# Substitutions in a nanobody against a helix-turn-helix protein

The target was a helix-turn-helix domain-containing protein from Mycobacteriaceae.

Target sequence: MTPVSDPSAIDLARRLGSLLAALRQERKLTQEQVAEAAGISRNHLQLLESGLSNRSGAPANPRLSTLIALAQVLGTDVPTVVRSVFNAADSHVPERLEPTIAVWSKELFSQ

Starting nanobody (VHH), numbered sequentially rather than by an antibody scheme: DVQLVESGGGLVQPGGSLRLSCAASESLFGLFIMAWYRQGPGEQRELVAVITGGGTAEYADSVKGRFTISRDNAKNMVYLLMSNLRPEDTAVYYCNRLRGGPWGQGTQVTVSS

Predicted complex (target, then binder):
Amino acid sequence: MTPVSDPSAIDLARRLGSLLAALRQERKLTQEQVAEAAGISRNHLQLLESGLSNRSGAPANPRLSTLIALAQVLGTDVPTVVRSVFNAADSHVPERLEPTIAVWSKELFSQ
Amino acid sequence: DVQLVESGGGLVQPGGSLRLSCAASESLFGLFIMAWYRQGPGEQRELVAVITGGGTAEYADSVKGRFTISRDNAKNMVYLLMSNLRPEDTAVYYCNRLRGGPWGQGTQVTVSS
Repeated sequence: MTPVSDPSAIDLARRLGSLLAALRQERKLTQEQVAEAAGISRNHLQLLESGLSNRSGAPANPRLSTLIALAQVLGTDVPTVVRSVFNAADSHVPERLEPTIAVWSKELFSQ
Repeated sequence: DVQLVESGGGLVQPGGSLRLSCAASESLFGLFIMAWYRQGPGEQRELVAVITGGGTAEYADSVKGRFTISRDNAKNMVYLLMSNLRPEDTAVYYCNRLRGGPWGQGTQVTVSS
């Protein structure tokens, strides 16, 4: 799906990209470091941070698995990222939070 | 620069309670997973509890049911309520972002009769 006619999707993609870049910069990480740790290419992360899915300008629409991997590297969680992106758009976001941290937190404590 | 100030430690008897506080100075506080760690005498620092920006928490098995992590994103604060304390909980306690640094000075908790 490559929708470019929906201003909401374009705005959400830009906000997600800006948020990902801000989190990366606050942790003092390069695009290469984050991309390698998340299992994606640096070019892919560069496009995501620019709000794009490809060089022809389609808005970013990353897979959930990509968001989960990036969130783990950046020290956040997908529900918090999504809430921030949608709150800035002043749009409806489900009030229920997914317990995403519970899934991978067992690995954190099983050291 | 991130600055972390832990407080609320002290000397308590076994079975007692303490509430630790962590003041954080960072612009994206509400987005980061925050954590409490502890380091006992001669031990490596270990993860004790984590909390997401949205308030979902998880705990090490050794403290589950006795400790409660919470946060106040408006005040950039993280808390650790410790109940039913045991001598093995004796440690310096630190807060930080999950997999973060640099570290604060921590706050000493000593559980002794």

All structures and binding outcomes here were computed rather than measured.

1. L28M, in CDR1 of the starting design, was predicted to diminish binding greatly. Leu28 had rested against target Ala22, Leu23 and Glu26, whereas the methionine variant could not be placed reliably. This helical surface may suit a branched leucine better than a longer, more flexible chain. The starting design remained the current lead.

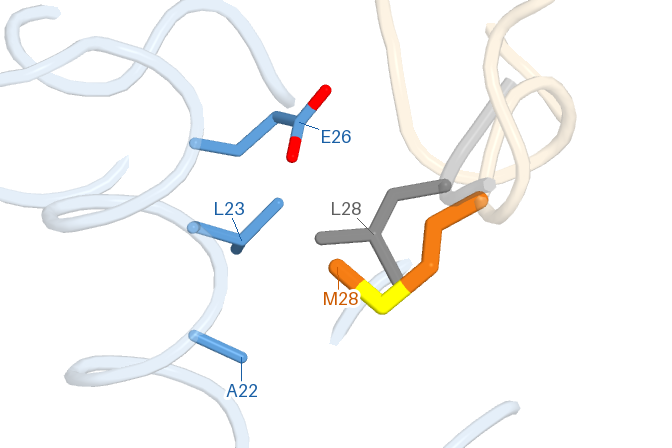
L28M is overlaid on the earlier pose beside target Ala22, Leu23 and Glu26, with the old side chain gray, the new one orange and target residues blue. Here and below, any dashes link polar atoms that lie close in one sampled model; the text counts only contacts that most of the models share.

2. I33L/G54Y/E58S, spanning CDR1 and CDR2, was predicted to bind worse and was dropped. Leu33 kept the backbone hydrogen bond to target Gly75 but traded packing against Gly75 and Trp104 for Asp77. Tyr54 reached target Pro79, Ser58 gave up target Ser105, and binder Leu98 lost its backbone bond to target Arg27. No single substitution could be blamed.

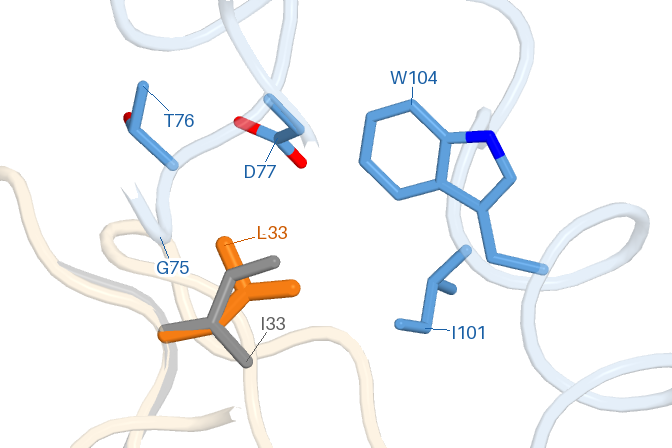
I33L is shown with target Gly75, Thr76, Asp77 and Trp104.

3. L31I/V50L/G53L, also in CDR1 and CDR2, was predicted to destabilize the complex severely. In the current lead, Leu31 lay against target Leu19 and Leu23, Val50 met target Phe109, and Gly53 grazed target Asp77 and Thr80. Altered branching or added bulk may have spoiled the fit, but the variant gave no dependable arrangement to inspect and was discarded.

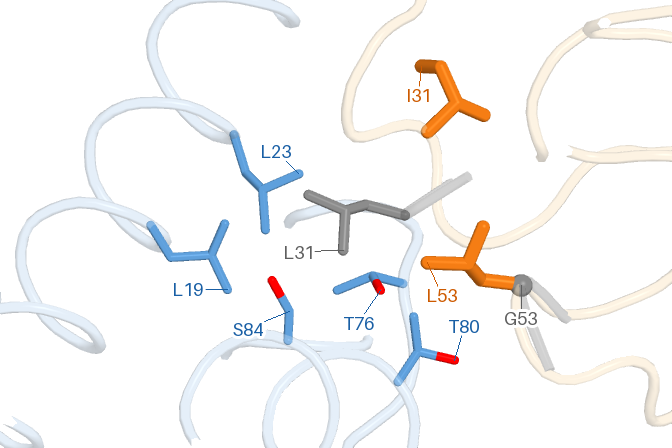
L31I and G53L are overlaid on the earlier pose near target Leu19, Leu23 and Thr80.

4. L98E, in CDR3, was predicted to boost binding, and this variant became the current lead. Leu98 had contacted target Trp104 and Leu108 and made a backbone hydrogen bond to target Arg27. Glu98 retained only the Leu108 contact, so the contacts did not explain the gain. A negative charge might suit the neighborhood of Arg27, although no salt bridge appeared.

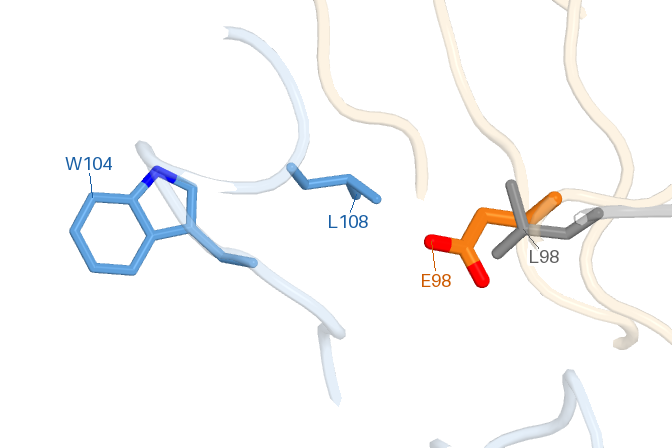
L98E is shown with target Trp104 and Leu108.

5. L31F/G54D, in CDR1 and CDR2, was predicted to be harmless but no help, leaving the current lead in place. The binder shifted, and Phe31 added target Thr80, Ser84 and His92 to the leucine's contacts. Asp54, however, sat near the like charge of target Asp77. Wider packing and repulsion may have offset each other, though neither substitution was tested alone.

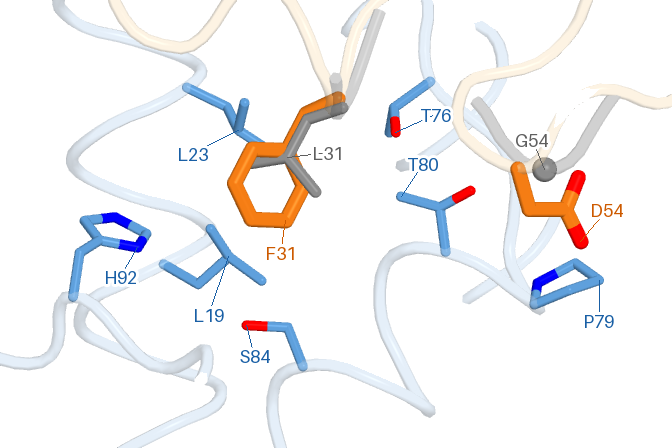
L31F and G54D appear with target Leu19, Leu23, Thr80, Ser84 and His92.

6. The CDR2 pair G53S/G55Y was predicted to be very harmful and was not kept. Gly53 had brushed target Asp77, Thr80 and Pro99, while Ser53 brushed only Thr80. Binder position 55 had no consistent partner before or after. These small differences did not account for the loss; perhaps the loop needed backbone angles that glycine adopts most easily.

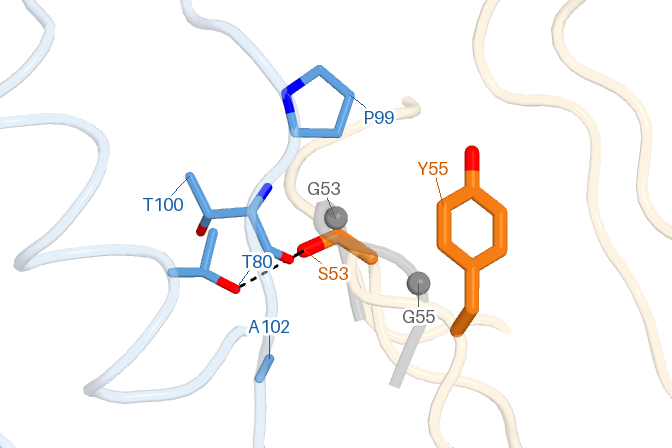
G53S and G55Y are shown with target Thr80, Pro99, Thr100 and Ala102.

7. With L31E in CDR1, the nanobody was predicted to bind better, and the substitution was carried forward. Although the binder shifted, Glu31 preserved the packing against target Leu19 and Leu23 and the backbone bond to target Thr76, while adding a hydrogen bond to target Ser84. Glutamate plausibly served both needs, its methylene groups covering the leucines and its carboxylate accepting a bond from the serine.

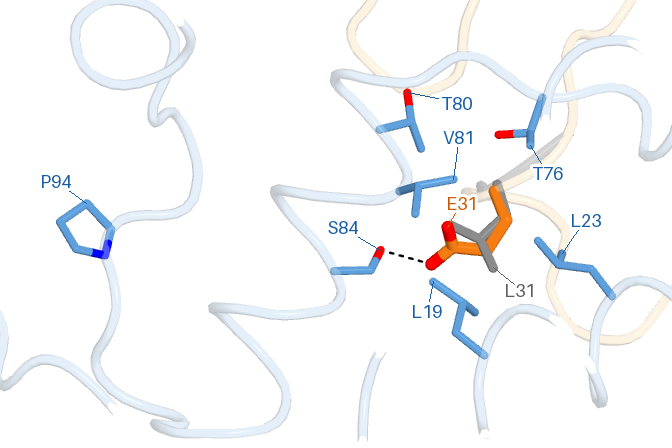
L31E is shown among target Leu19, Leu23, Thr76 and Ser84.

8. F32S, at the next CDR1 position, was predicted to diminish binding sharply and was rejected. Phe32 had lain across target Leu23, Glu26 and Arg27, and with serine no convincing complex emerged. A small polar group probably could not replace the ring's cover of the leucine and the nonpolar stems of the two charged residues.

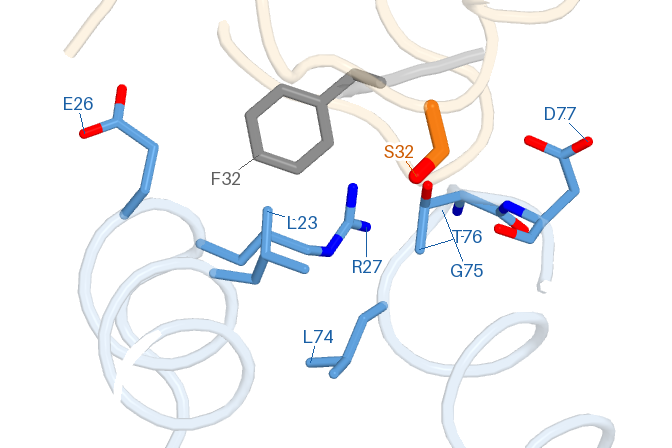
F32S is overlaid on the earlier pose beside target Leu23, Glu26 and Arg27.

9. The CDR1 variant S27R/L28I/I33V was predicted to bind far worse, so the current lead stood. Ser27 had made a backbone hydrogen bond to target Glu26, Leu28 had touched target Ala22 and Leu23, and Ile33 had sat against target Gly75 and Thr76. The variant's placement was uncertain, so the effect of the new arginine could not be separated from those of the two conservative changes.

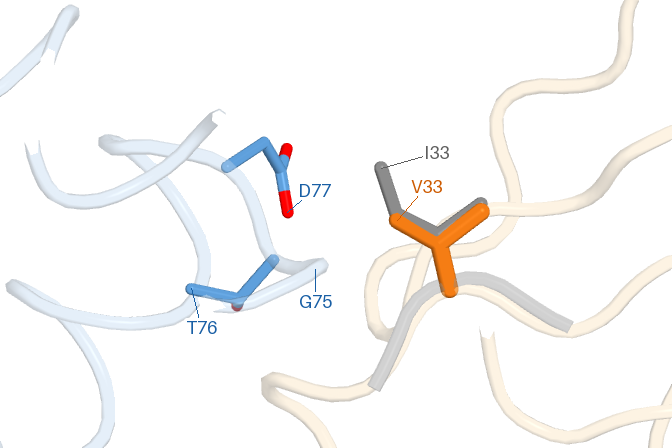
I33V is overlaid on the earlier pose near target Gly75, Thr76 and Asp77.

10. T52D, in CDR2, was predicted to leave binding about the same and was not adopted. Like threonine, Asp52 leaned on target Asp77, but it brought two negative charges together. Binder Gly53 gained a backbone hydrogen bond to target Thr80, and binder Ile33 moved its packing from target Gly75 to Asp77. These adjustments may have balanced the repulsion.

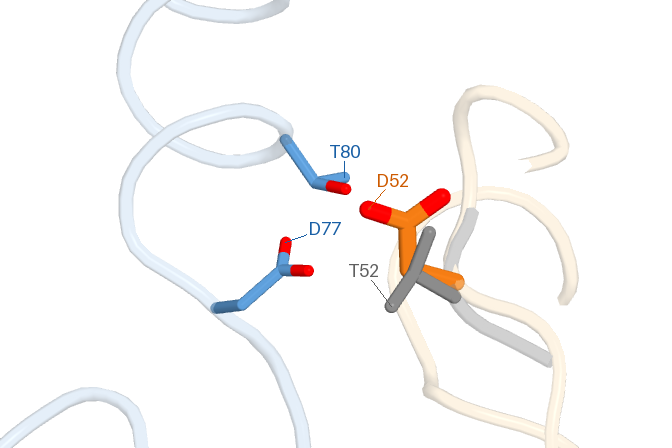
T52D is shown with target Asp77 and Thr80.

11. G30R/G54L/R99N, one substitution in each CDR, was predicted to stabilize the complex and became the current lead. Where glycine had only skimmed the surface, Leu54 settled against target Pro79, Thr80 and Arg83. Arg30 made only glancing contact. Asn99 kept the backbone bond to target Arg27 but lost the arginine's contacts with target Gln72 and Gly75, while binder Arg97 gained packing against Arg27. The leucine's added nonpolar contact was a plausible contributor, but no variant isolated it.

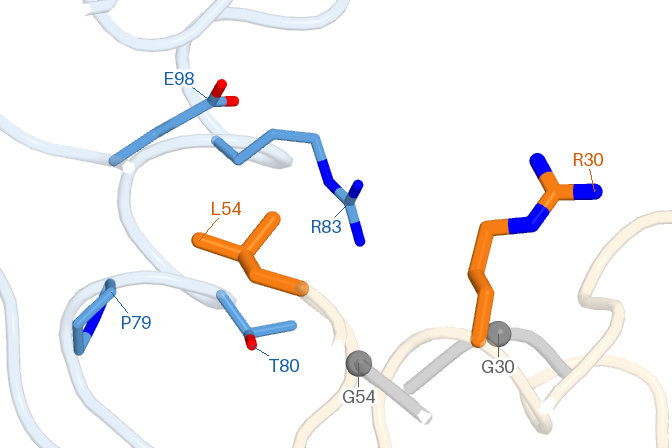
G54L and G30R appear with target Pro79, Thr80 and Arg83.

12. F32A/T52S, in CDR1 and CDR2, was predicted to be highly harmful and was set aside. Phe32 had covered target Leu23, Glu26 and Arg27, and Thr52 had met target Asp77. With both trimmed, the binding geometry became unreliable. The resemblance to F32S suggested that losing the ring mattered, though Ser52 may have contributed.

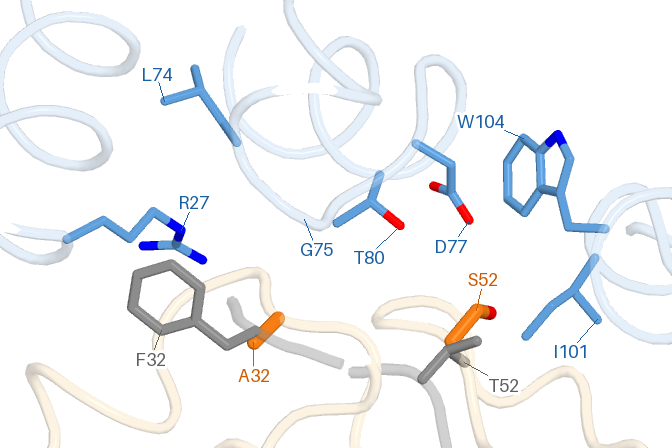
F32A and T52S are shown with target Arg27, Leu74, Gly75 and Asp77.

13. G53D/L54D/T56R, all in CDR2, was predicted to destabilize the complex greatly, and the current lead was retained. Gly53 had bonded through its backbone to target Thr80, Leu54 had covered target Pro79, Thr80 and Arg83, and Thr56 had lacked a steady partner. No trustworthy pose remained. Losing the glycine, removing the leucine's packing and adding two acids near target Asp77 were all possible causes.

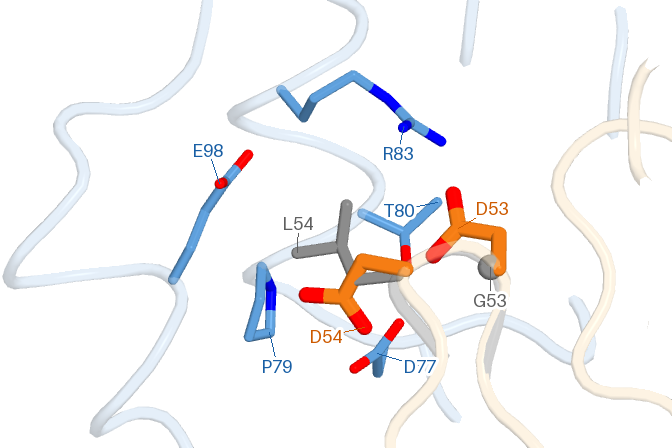
L54D and G53D are overlaid on the earlier pose near target Asp77, Pro79, Thr80 and Arg83.

14. E26G/F32Y, in CDR1, was predicted to be helpful, and both substitutions entered the current lead. The binder's Glu26 had sat near the target's own Glu26, and glycine removed that pairing of like charges. Tyr32 no longer lay against target Arg27, but kept target Leu23 and Glu26 and formed a hydrogen bond to the latter. Binder Val2 also came against that glutamate. Relieved repulsion, the new bond or both could have produced the gain.

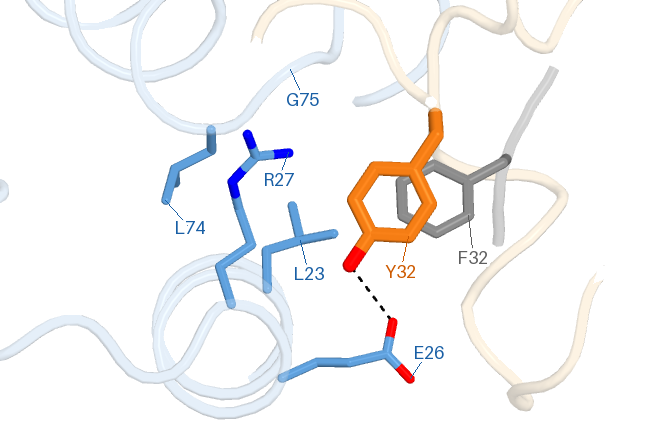
F32Y is shown with target Leu23, Glu26 and Arg27.

15. The CDR3 pair R97F/G100S was predicted to diminish binding and was dropped. Arg97 had rested against target Arg27 despite their shared charge, whereas Phe97 scarcely reached it. Ser100, like the glycine, only brushed that residue, and binder Asn99 lost its backbone bond to it. Any relief from repulsion was apparently outweighed, perhaps by lost packing or an altered loop shape.

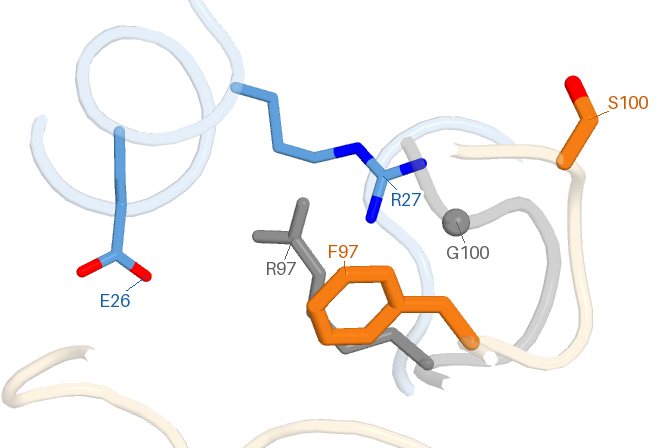
R97F and G100S appear beside target Glu26 and Arg27.

16. With G53Q alone in CDR2, the nanobody was predicted to bind much worse, and the glycine stayed. Gly53 had made a backbone hydrogen bond to target Thr80, while the glutamine variant found no well-defined position. This suggested that the loop's close approach to the helix, or its backbone shape, left little allowance for a side chain, consistent with the earlier variants at this position.

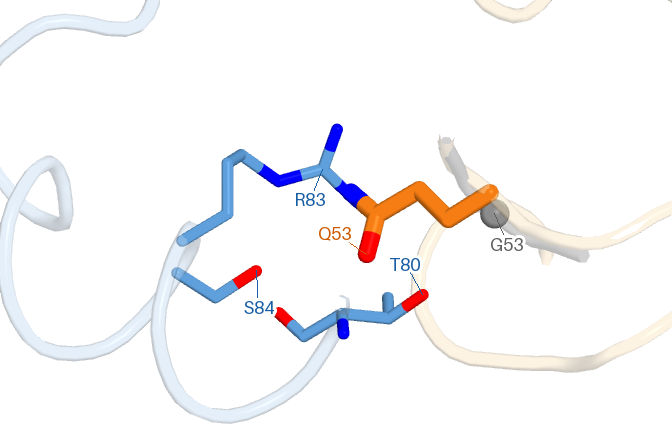
G53Q is overlaid on the earlier pose near target Thr80, Arg83 and Ser84.

17. I33T/G53N/E98L, across all three CDRs, was predicted to destabilize the complex badly and was rejected. Thr33 added a hydrogen bond to target Asp77, and Asn53 touched target Thr80 without the glycine's backbone bond. As the pose shifted, binder Leu98, Leu47 and Val50 regained contacts in the target patch of Trp104, Leu108 and Phe109. Meanwhile, binder Arg30, Glu31 and Leu54 lost contacts with target Arg83, Leu23 and Pro79, respectively. The recovered hydrophobic patch apparently could not compensate.

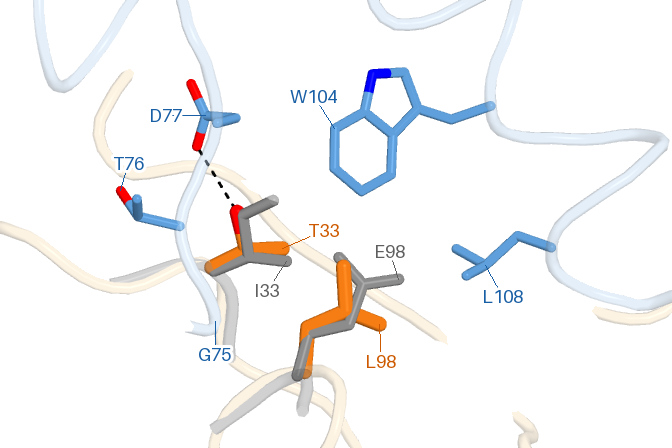
I33T and E98L are shown with the old binder overlaid on the new pose, near target Gly75, Asp77, Trp104 and Leu108.

The best design was variant 14, which carried E26G/G30R/L31E/F32Y/G54L/L98E/R99N. It was predicted to bind far better than the starting nanobody, with a confidently modelled interface.

Final sequence: DVQLVESGGGLVQPGGSLRLSCAASGSLFREYIMAWYRQGPGEQRELVAVITGLGTAEYADSVKGRFTISRDNAKNMVYLLMSNLRPEDTAVYYCNRENGGPWGQGTQVTVSS

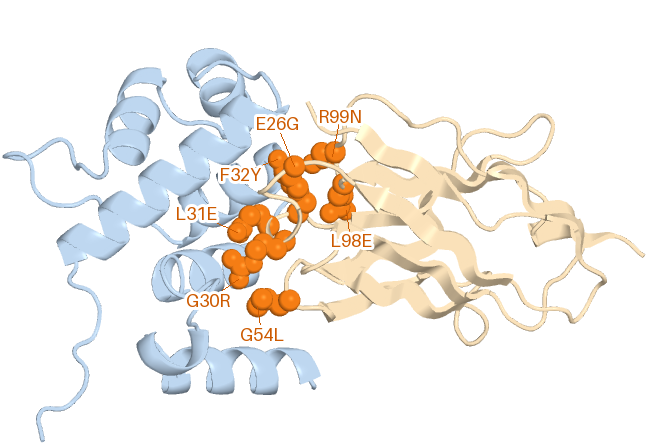
The whole final complex is shown with the target pale blue, the binder pale orange and the side chains that differ from the start as orange spheres.

For this target, the predictions favored a CDR1 that combined nonpolar packing with well-placed hydrogen bonds. That meant leucine at binder position 28 against target Ala22 and Leu23, glutamate at 31 reaching past target Leu19 and Leu23 to Ser84, and an aromatic ring at 32. Tyrosine there, bonded to target Glu26, was favored together with removal of the binder's acid at 26. Binder Ile33 supplied a backbone bond to target Gly75.

In CDR2, they favored glycine at 53 beside target Thr80 and, as part of a combined change, leucine at 54 over target Pro79, Thr80 and Arg83. In CDR3, glutamate was preferred to leucine at 98, while Arg97 and the backbone of Asn99 engaged target Arg27.

The predictions argued against methionine at binder position 28, a small residue at 32 and replacing the glycine at 53. They gave little reason to pursue target Trp104 and Leu108 at the expense of the CDR1 and CDR2 contacts, or to remove every like-charge pair without considering the packing it provided.